Designing an antibody against an EF-Tu-like domain

A lone glutamate stands out at this site, the only acidic residue among several arginines, a lysine and a stretch of nonpolar strand residues. The target is a translation elongation factor EF-Tu-like domain-containing protein from Virgisporangium, possibly just one domain of it, and the binder is an antibody Fv. Every structure and outcome here is computed, and none is measured.

Target sequence: MRGDHAAIVVGVGLFKRRSQELFSIPEPAAPQSAGFRLVVSDVFVIAQRGTVVTGTVEAGVLAMGARVTIERAGRPPLTAEVAAIEMVRRTVRSAAAGDSIGLLFKGLARGEVTAGDVVRT

Starting design: VH: QVQLQQSGPELVRPGVSVKISCKGSGHDFTDYSMHWVRQSHVKSLEWIGVIFPDDDDTNYNQRFKGKATMTVDKSSSTAYLELARLTSEDSAIYYCSRPVSSLTYDLDYWGQGTTLTVSS VL: DIMLTQSPLSLPVSLGDQASISCRSSQGLLSDNGNNDLEWYLQKPGQSPKLLIYKASNRDSGVPDRFSGSGSGTDFILKISRVEAEDLGVYYCFQNPQGPFTFGGGTKLEIK

Predicted starting complex, target first:
């Protein structure tokens, strides 16, 4: 049974998801068998907002609100939640292989991530 | 067609409080910061502060701490600015403004302004 | 607080003239990313401000190419190559994200 209940999303009370959470039609353009992977090109801080990492998506699909692992050379990996995804001057709710994006992480300090680190799921 | 619709003009006596509203439409209200700016003929444009609707976090210009309180109601997509202990120096036009994207503070969308007149 | 000082305060022009408006910052606005964090807004009479230029030199969507911004560090200029009637109003520079965010005092572009 395919639910057309786009307005009904149960979860974290801050956001009402479109119908994607429970019975969404999968994005047909997820061409990779591997999960999300992005190598960090640059890191910067937006005052009062958080830390942004940039890069081009190498594989997979990422949705806003996803939890990711950040692999860091010589340091333990850390887990973070994606608070926003931006393409140039446009906020998006998902990204796929080939996209050049910025990922916002609240509560992540600038020094916790560097260029060359890997964001994955 | 992002729109920010503000509440109407206010004429009030000194010493009272007022609450100005800003209703957003045409976008996901919680994806973007909301800024408040006032404009007076004496000091021109002044940034009051920012509120982040997704977590209610705020940052105030120090000059407005104790004067201004920013809140949001996510269920109605409405931001509020409350101004306390009003004096004639608070007479101004008050604007809400939203940035172009969630990762910038480039204020591309503005409400029509709410004129506050504090009578003597 | 970062102070932005605009000059001139008033700029009378004839239609078709070139116009230049200056904004000087009390502190450098070059971010760690290499961006100059300075914006320009136009406020026409009876209207809200409208964003023209972000990051010193990039035109916002829909802004005509007769508007150009330049400068770096502390000294910034907005140029209008051929002033049209719809360009009249008050121009403000604005800096963020260094807190508190601050505006310049404005430059009124008006007909001679």
């Amino acid at each position: 049974m395919r639910g057309d209940h786009a307005a009904i999303v149960v979860g974290v009370g801050l956001f009402k998801r479109r119908s994607q959470e429970l019975f969404s039609i999968p994005e047909p353009a997820a061409p990779q068998s591997a999960g999300f992977r992005l190598v960090v090109s640059d890191v910067f801080v937006i005052a009062q907002r958080g830390t942004v990492v940039t890069g081009t998506v190498e594989a997979g699909v990422l949705a806003m609100g996803a939890r990711v692992t950040i692999e860091r050379a010589g340091r333990p990996p850390l887990t973070a939640e994606v608070a926003a995804i931006e393409m140039v001057r446009r906020t998006v709710r998902s990204a796929a292989a080939g996209d050049s994006i910025g990922l916002l992480f609240k509560g992540l300090a600038r020094g916790e991530v560097t260029a060359g680190d890997v964001v994955r799921t | 067609q992002v729109q920010l619709q503000q509440s109407g003009p206010e004429l009030v006596r000194p010493g009272v409080s007022v609450k100005i509203s800003c209703k957003g439409s045409g976008h996901d209200f919680t994806d973007y910061s909301m800024h408040w700016v006032r404009q007076s003929h004496v000091k021109s444009l002044e940034w009051i502060g920012v509120i982040f609707p997704d977590d209610d976090d705020t940052n105030y210009n120090q000059r407005f701490k104790g004067k201004a309180t920013m809140t949001v109601d996510k269920s109605s997509s409405t931001a509020y600015l409350e101004l306390a202990r009003l004096t004639s120096e608070d007479s101004a036009i008050y604007y809400c403004s939203r940035p172009v994207s969630s990762l910038t503070y480039d204020l591309d969308y503005w409400g029509q302004g709410t004129t506050l007149t504090v009578s003597s | 607080d970062i102070m932005l000082t605009q000059s001139p305060l008033s700029l009378p022009v004839s239609l078709g003239d070139q116009a230049s408006i200056s904004c000087r910052s009390s502190q450098g606005l070059l971010s760690d990313n290499g961006n100059n964090d300075l914006e320009w807004y136009l406020q026409k009479p009876g209207q809200s401000p409208k964003l023209l230029i972000y990051k010193a030199s990039n035109r916002d969507s829909g802004v005509p190419d007769r508007f150009s911004g330049s400068g770096s560090g502390t000294d910034f200029i907005l140029k209008i190559s051929r002033v049209e009637a719809e360009d009249l109003g008050v121009y403000y520079c604005f800096q963020n994200p260094q807190g508190p965010f601050t505006f310049g005092g404005g430059t009124k572009l008006e007909i001679k």

Numbering is sequential along each chain. Binder residues carry the label VH or VL, and unlabelled residues belong to the target. Each trial edits the working design, the best so far, and is compared with it.

Trial 1. The edit is VL Asn33→Lys in CDR-L1, where the asparagine rests against Phe44 on a target strand. Predicted affinity is essentially unchanged, and the working design stays as it is. The pose shifts, but the lysine also lies against Phe44, perhaps because its methylene chain can cover the ring about as well.

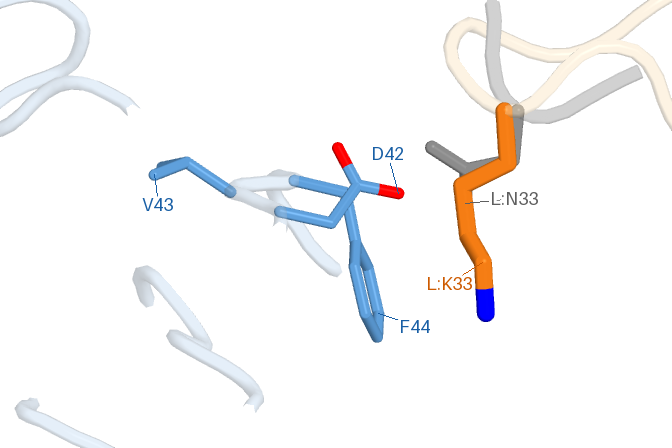
VL Asn33→Lys beside Asp42, Val43 and Phe44, with the old side chain gray, the new one orange and target residues blue. Dashes in these pictures mark polar contacts in a single prediction; the description keeps to bonds found in a majority of the models.

Trial 2. VH Asp31→Glu lengthens a CDR-H1 side chain that forms a salt bridge with Arg93, in a target loop. The variant scores below the working design and is dropped. It yields no reliable pose to inspect. Since the charge is preserved, the extra methylene may misplace the carboxylate.

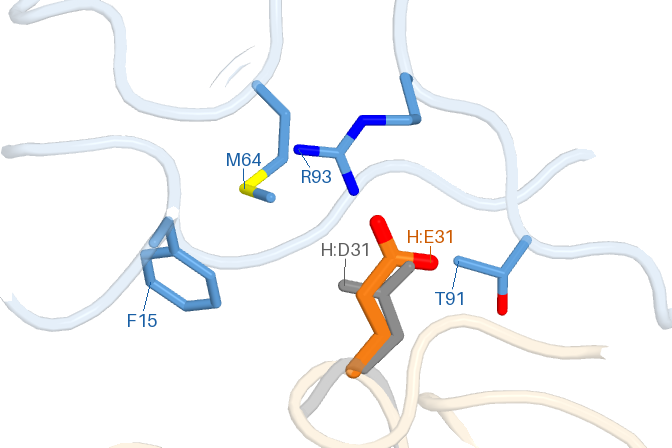
VH Asp31→Glu, overlaid on the earlier pose, near Met64, Thr91 and Arg93.

Trial 3. VH Tyr32→Arg replaces a CDR-H1 ring that lies against Thr91. This is predicted to be very harmful, so the tyrosine stays. The complex can no longer be modelled with confidence. Plausibly, the edit both removes a flat packing surface and brings positive charge toward an arginine-rich face.

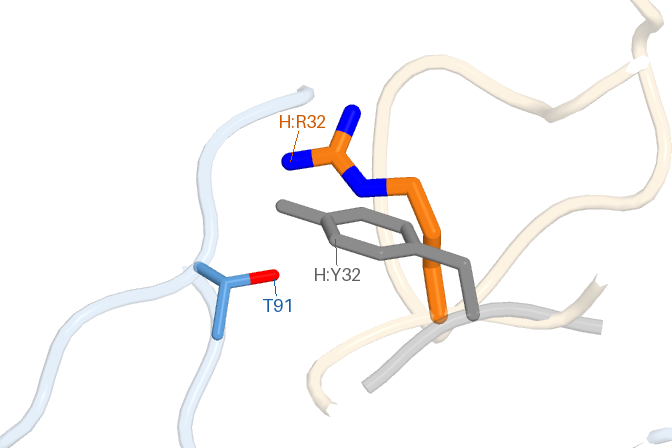
VH Tyr32→Arg with target Thr91.

Trial 4. Three edits come together: VH Ser101→Arg, VH Leu103→Phe and VL Tyr54→Trp. In CDR-H3, the serine hydrogen-bonds to Glu86 and touches Arg89, while the leucine nestles among Ile46, Val52, Glu86 and Leu104. The framework tyrosine leans on Arg89. The variant underperforms badly in silico and is discarded. No dependable pose emerges. Each replacement is bulkier, so crowding is a reasonable guess, but no single edit can be blamed.

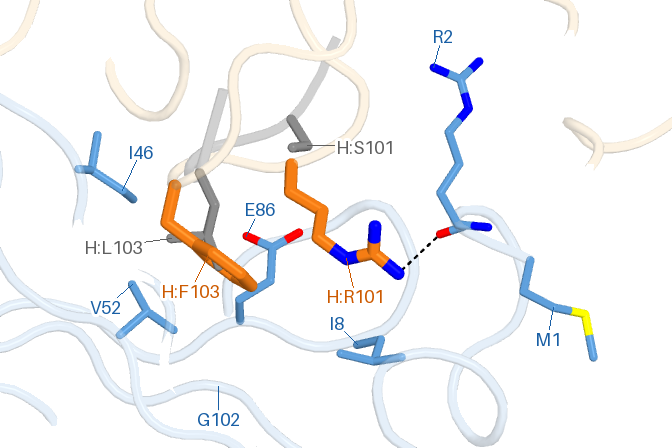
VH Leu103→Phe and VH Ser101→Arg, with Ile46, Val52 and Glu86 among the target residues shown.

Trial 5. This trial combines VH Asp54→Glu, VH Ser101→Thr and VH Asp106→Glu. The first aspartate, in CDR-H2, pairs with Arg49 and Lys106, the serine bonds to Glu86 beside Arg89, and the second aspartate, in CDR-H3, pairs with Arg89. The modelled interaction gets much weaker, and none of the edits is kept. The binder's placement becomes uncertain. Each edit preserves its functional group and adds just a carbon, which suggests a tight geometric requirement at one or more of these positions.

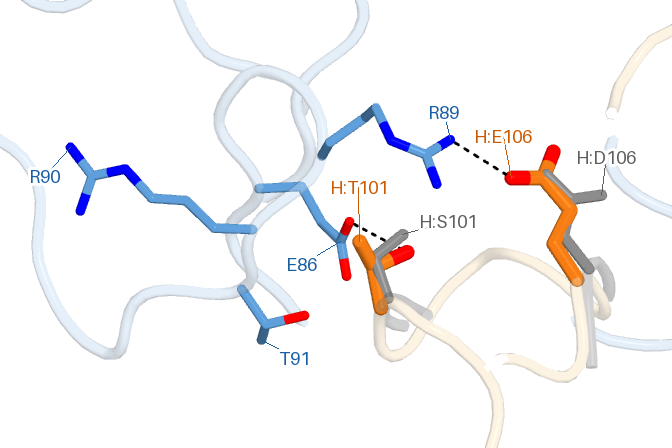
VH Ser101→Thr and VH Asp106→Glu near Glu86, Arg89, Arg90 and Thr91.

Trial 6. VL Pro97→Val alters a CDR-L3 residue that sits against Ala47 in a target loop. Predicted affinity increases, and the variant becomes the working design. The valine only grazes Ala6 and Ala47, but the pose shifts. VL Asp32 now meets Phe44 and hydrogen-bonds to the Val45 backbone. VH Ser102 trades its side-chain hydrogen bond with Thr91 for one with Arg49, while VH Asp54 loses its salt bridge to Arg49. The benefit probably comes from this reseating, perhaps allowed by removing proline's backbone constraint.

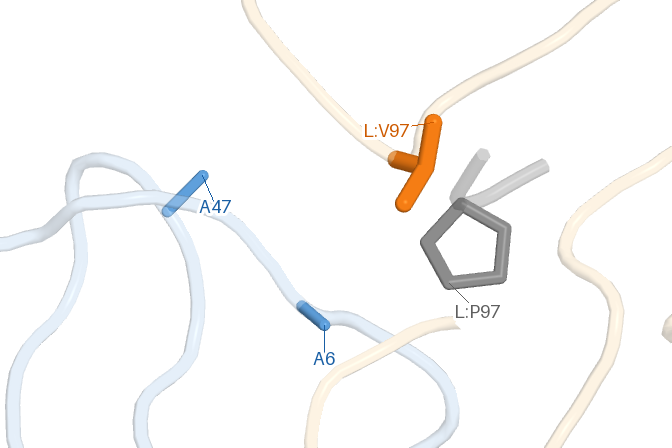
VL Pro97→Val with Ala6 and Ala47.

Trial 7. The edits are VH Asp28→Thr, VH Leu103→Ile and VL Asn33→Lys. The CDR-H1 aspartate pairs with Arg93, and the asparagine rests on Phe44. The leucine contacts Ile46, Val52, Glu86 and Leu104, and its backbone hydrogen-bonds to Glu86. Together they outperform the working design in silico, and all three are carried forward. In a shifted pose, the threonine only brushes Arg93, the isoleucine packs against Val52, Glu86 and Leu104 but not Ile46, and the lysine stays on Phe44. These contacts do not explain the gain, and the credit cannot be assigned, although the lysine made little difference alone in trial 1.

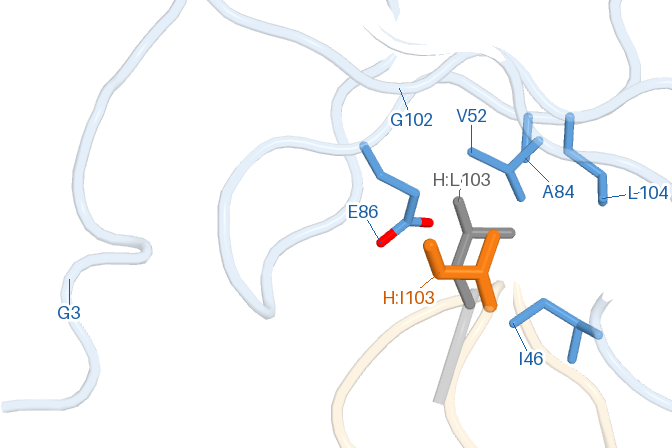
VH Leu103→Ile among Ile46, Val52, Ala84, Glu86 and Leu104.

Trial 8. VH Thr28→Trp, VH Tyr32→Asn and VL Tyr54→Ile change residues that respectively skim Arg93, cover Thr91 and lean on Arg89. The result scores far below the working design and is set aside, with no trustworthy pose. Losing the tyrosine rings may cost packing, which would agree with trial 3, but the bulky tryptophan could also be responsible.

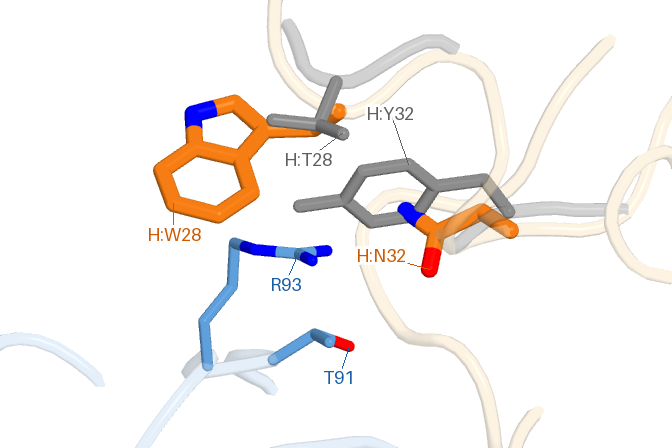
VH Thr28→Trp and VH Tyr32→Asn, overlaid on the earlier pose, near Thr91 and Arg93.

Trial 9. VH Asp106→Glu, this time alone, extends the CDR-H3 acid that pairs with Arg89. The modelled interaction gets stronger, and the edit joins the working design. The salt bridge persists, and the longer side chain may reach the arginine with less strain. This casts suspicion on the other edits of trial 5, though the surrounding design has since changed.

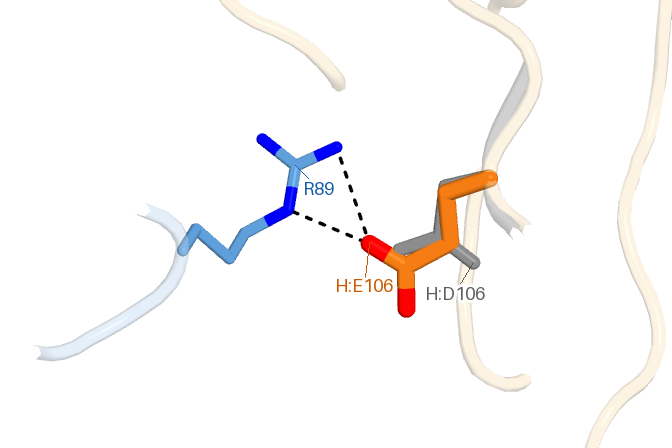
VH Asp106→Glu with target Arg89.

Trial 10. VH Ser101→Arg is tried singly, replacing a serine that hydrogen-bonds to Glu86 and fits against Arg89 and Arg90. Predicted affinity decreases sharply, so the serine is retained. No convincing pose is found. An arginine could in principle pair with Glu86, but there is probably too little room, and the neighbouring arginines may repel it.

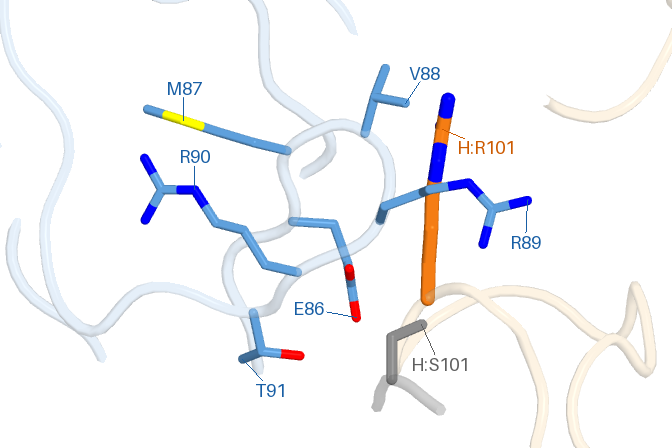
VH Ser101→Arg beside the target stretch from Glu86 to Thr91.

Trial 11. VH Ser102→Gly removes a CDR-H3 side chain that hydrogen-bonds to Arg49 and touches Thr91, at a position whose backbone bonds to Arg49, Glu86 and Thr91. The edit is predicted to be harmful and is not adopted. The backbone bonds survive, and VH Asp31 and VH Ile103 pick up contacts with Thr91 and Ile46, respectively. These apparently do not make up for the lost side chain, and glycine may also loosen the loop.

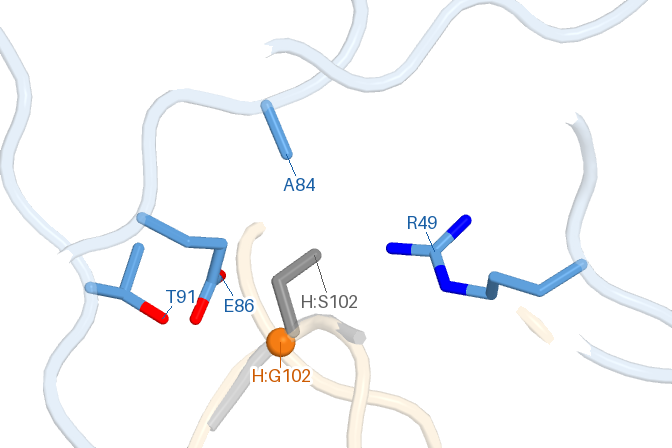
VH Ser102→Gly with Arg49, Ala84, Glu86 and Thr91.

Trial 12. VL Phe101→Tyr adds a hydroxyl to a CDR-L3 ring that makes only glancing contact with Gln48. The variant scores far below the working design, which keeps its phenylalanine. The tyrosine does hydrogen-bond to the Ala47 backbone, but VH Tyr105 loses its packing against Ile46. The new bond may come at the cost of disturbing that neighbour, which engages the same stretch of target.

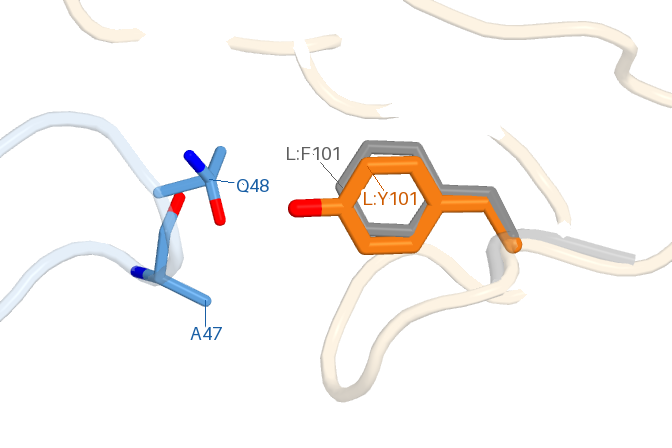
VL Phe101→Tyr next to Ala47 and Gln48.

Trial 13. VH Ile103→Val shortens the side chain lying against Val52, Glu86 and Leu104, at a position whose backbone also bonds to Glu86. The modelled interaction weakens greatly, and the isoleucine stays. Valine still touches Glu86 and Leu104, but loses Val52 and the backbone bond. As the pose shifts, VH Ser101 leaves Arg89, and VH Ser102 swaps its side-chain bond from Arg49 to Thr91. Underfilling this nonpolar patch seems to unsettle the loop.

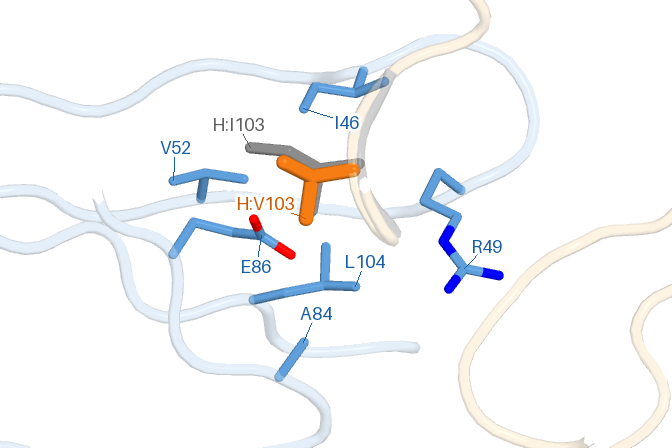
VH Ile103→Val, with the old binder overlaid on the new pose, near Val52, Glu86 and Leu104.

Trial 14. VH Tyr105→Arg replaces a CDR-H3 residue that packs against Ile46 and hydrogen-bonds to the Ala47 backbone. In silico it underperforms by a wide margin and is rejected. Its pose is too uncertain to interpret. Arginine is likely a poor substitute for a ring on a nonpolar surface, especially with Arg49 nearby.

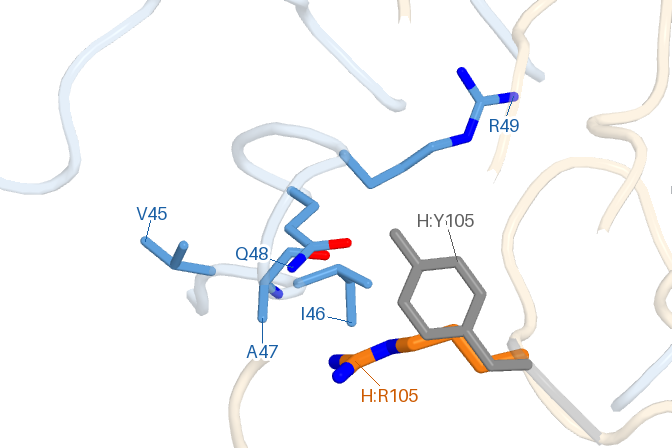
VH Tyr105→Arg, overlaid on the earlier pose, along Val45 to Arg49.

Trial 15. VH Ser101→Tyr puts an aromatic side chain in place of the serine that bonds to Glu86 beside Arg89 and Arg90. Predicted affinity decreases steeply, leaving the working design unchanged. The model cannot place this binder confidently. Tyrosine is uncharged, so size is the simplest explanation it shares with arginine. The threonine result fits too, though that edit was never isolated.

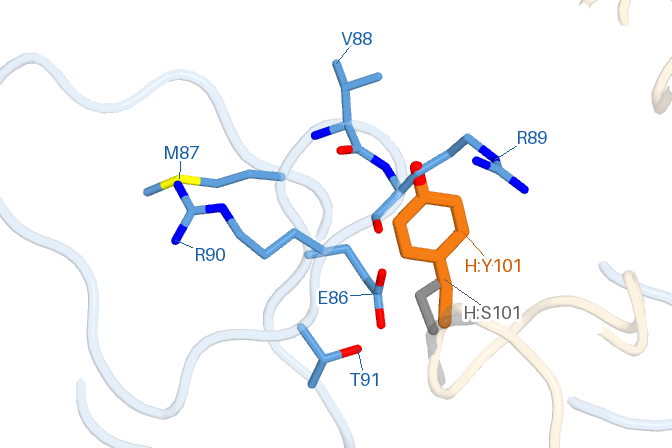
VH Ser101→Tyr, overlaid on the earlier pose, near Glu86, Arg89 and Arg90.

The best design overall is the one from trial 9, carrying VH Asp28→Thr, VH Leu103→Ile, VH Asp106→Glu, VL Asn33→Lys and VL Pro97→Val. It scores far above the start, and its interface is predicted with confidence.

Final design: VH: QVQLQQSGPELVRPGVSVKISCKGSGHTFTDYSMHWVRQSHVKSLEWIGVIFPDDDDTNYNQRFKGKATMTVDKSSSTAYLELARLTSEDSAIYYCSRPVSSITYELDYWGQGTTLTVSS VL: DIMLTQSPLSLPVSLGDQASISCRSSQGLLSDKGNNDLEWYLQKPGQSPKLLIYKASNRDSGVPDRFSGSGSGTDFILKISRVEAEDLGVYYCFQNVQGPFTFGGGTKLEIK

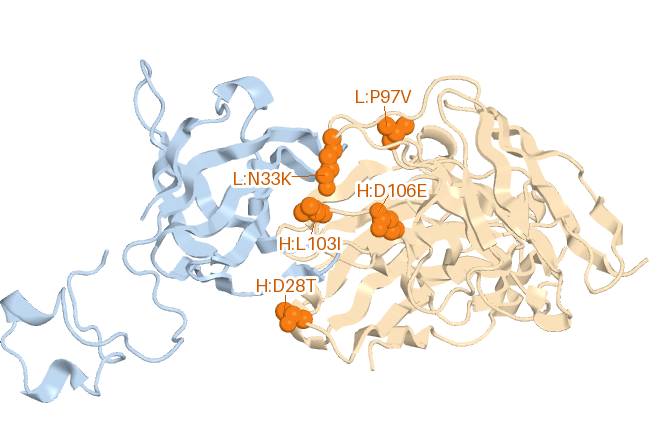
The whole final complex, with the target pale blue, the binder pale orange and the side chains that differ from the start as orange spheres.

The predictions favor a closely fitted CDR-H3 around Glu86. That means small hydroxyl-bearing residues at VH Ser101 and VH Ser102, an aliphatic side chain long enough to reach Val52 at VH Ile103, and a ring that covers Ile46 and bonds to the Ala47 backbone at VH Tyr105. Nearby, they favor keeping VH Tyr32 against Thr91 and having valine rather than proline at VL position 97.

Around this core, the modelled interface matches the target's positive charges with acids. Length matters, with glutamate preferred at VH position 106 for Arg89 and aspartate at VH position 31 for Arg93. VH Asp54 and VH Asp55 meet Lys106, VL Asp32 meets Arg110, and VL Asp60 meets Arg89, though none of these was tested alone. The predictions disfavor bulk at VH Ser101, trimming VH Ser102 or VH Ile103, arginine in place of VH Tyr32 or VH Tyr105, and an added hydroxyl on VL Phe101.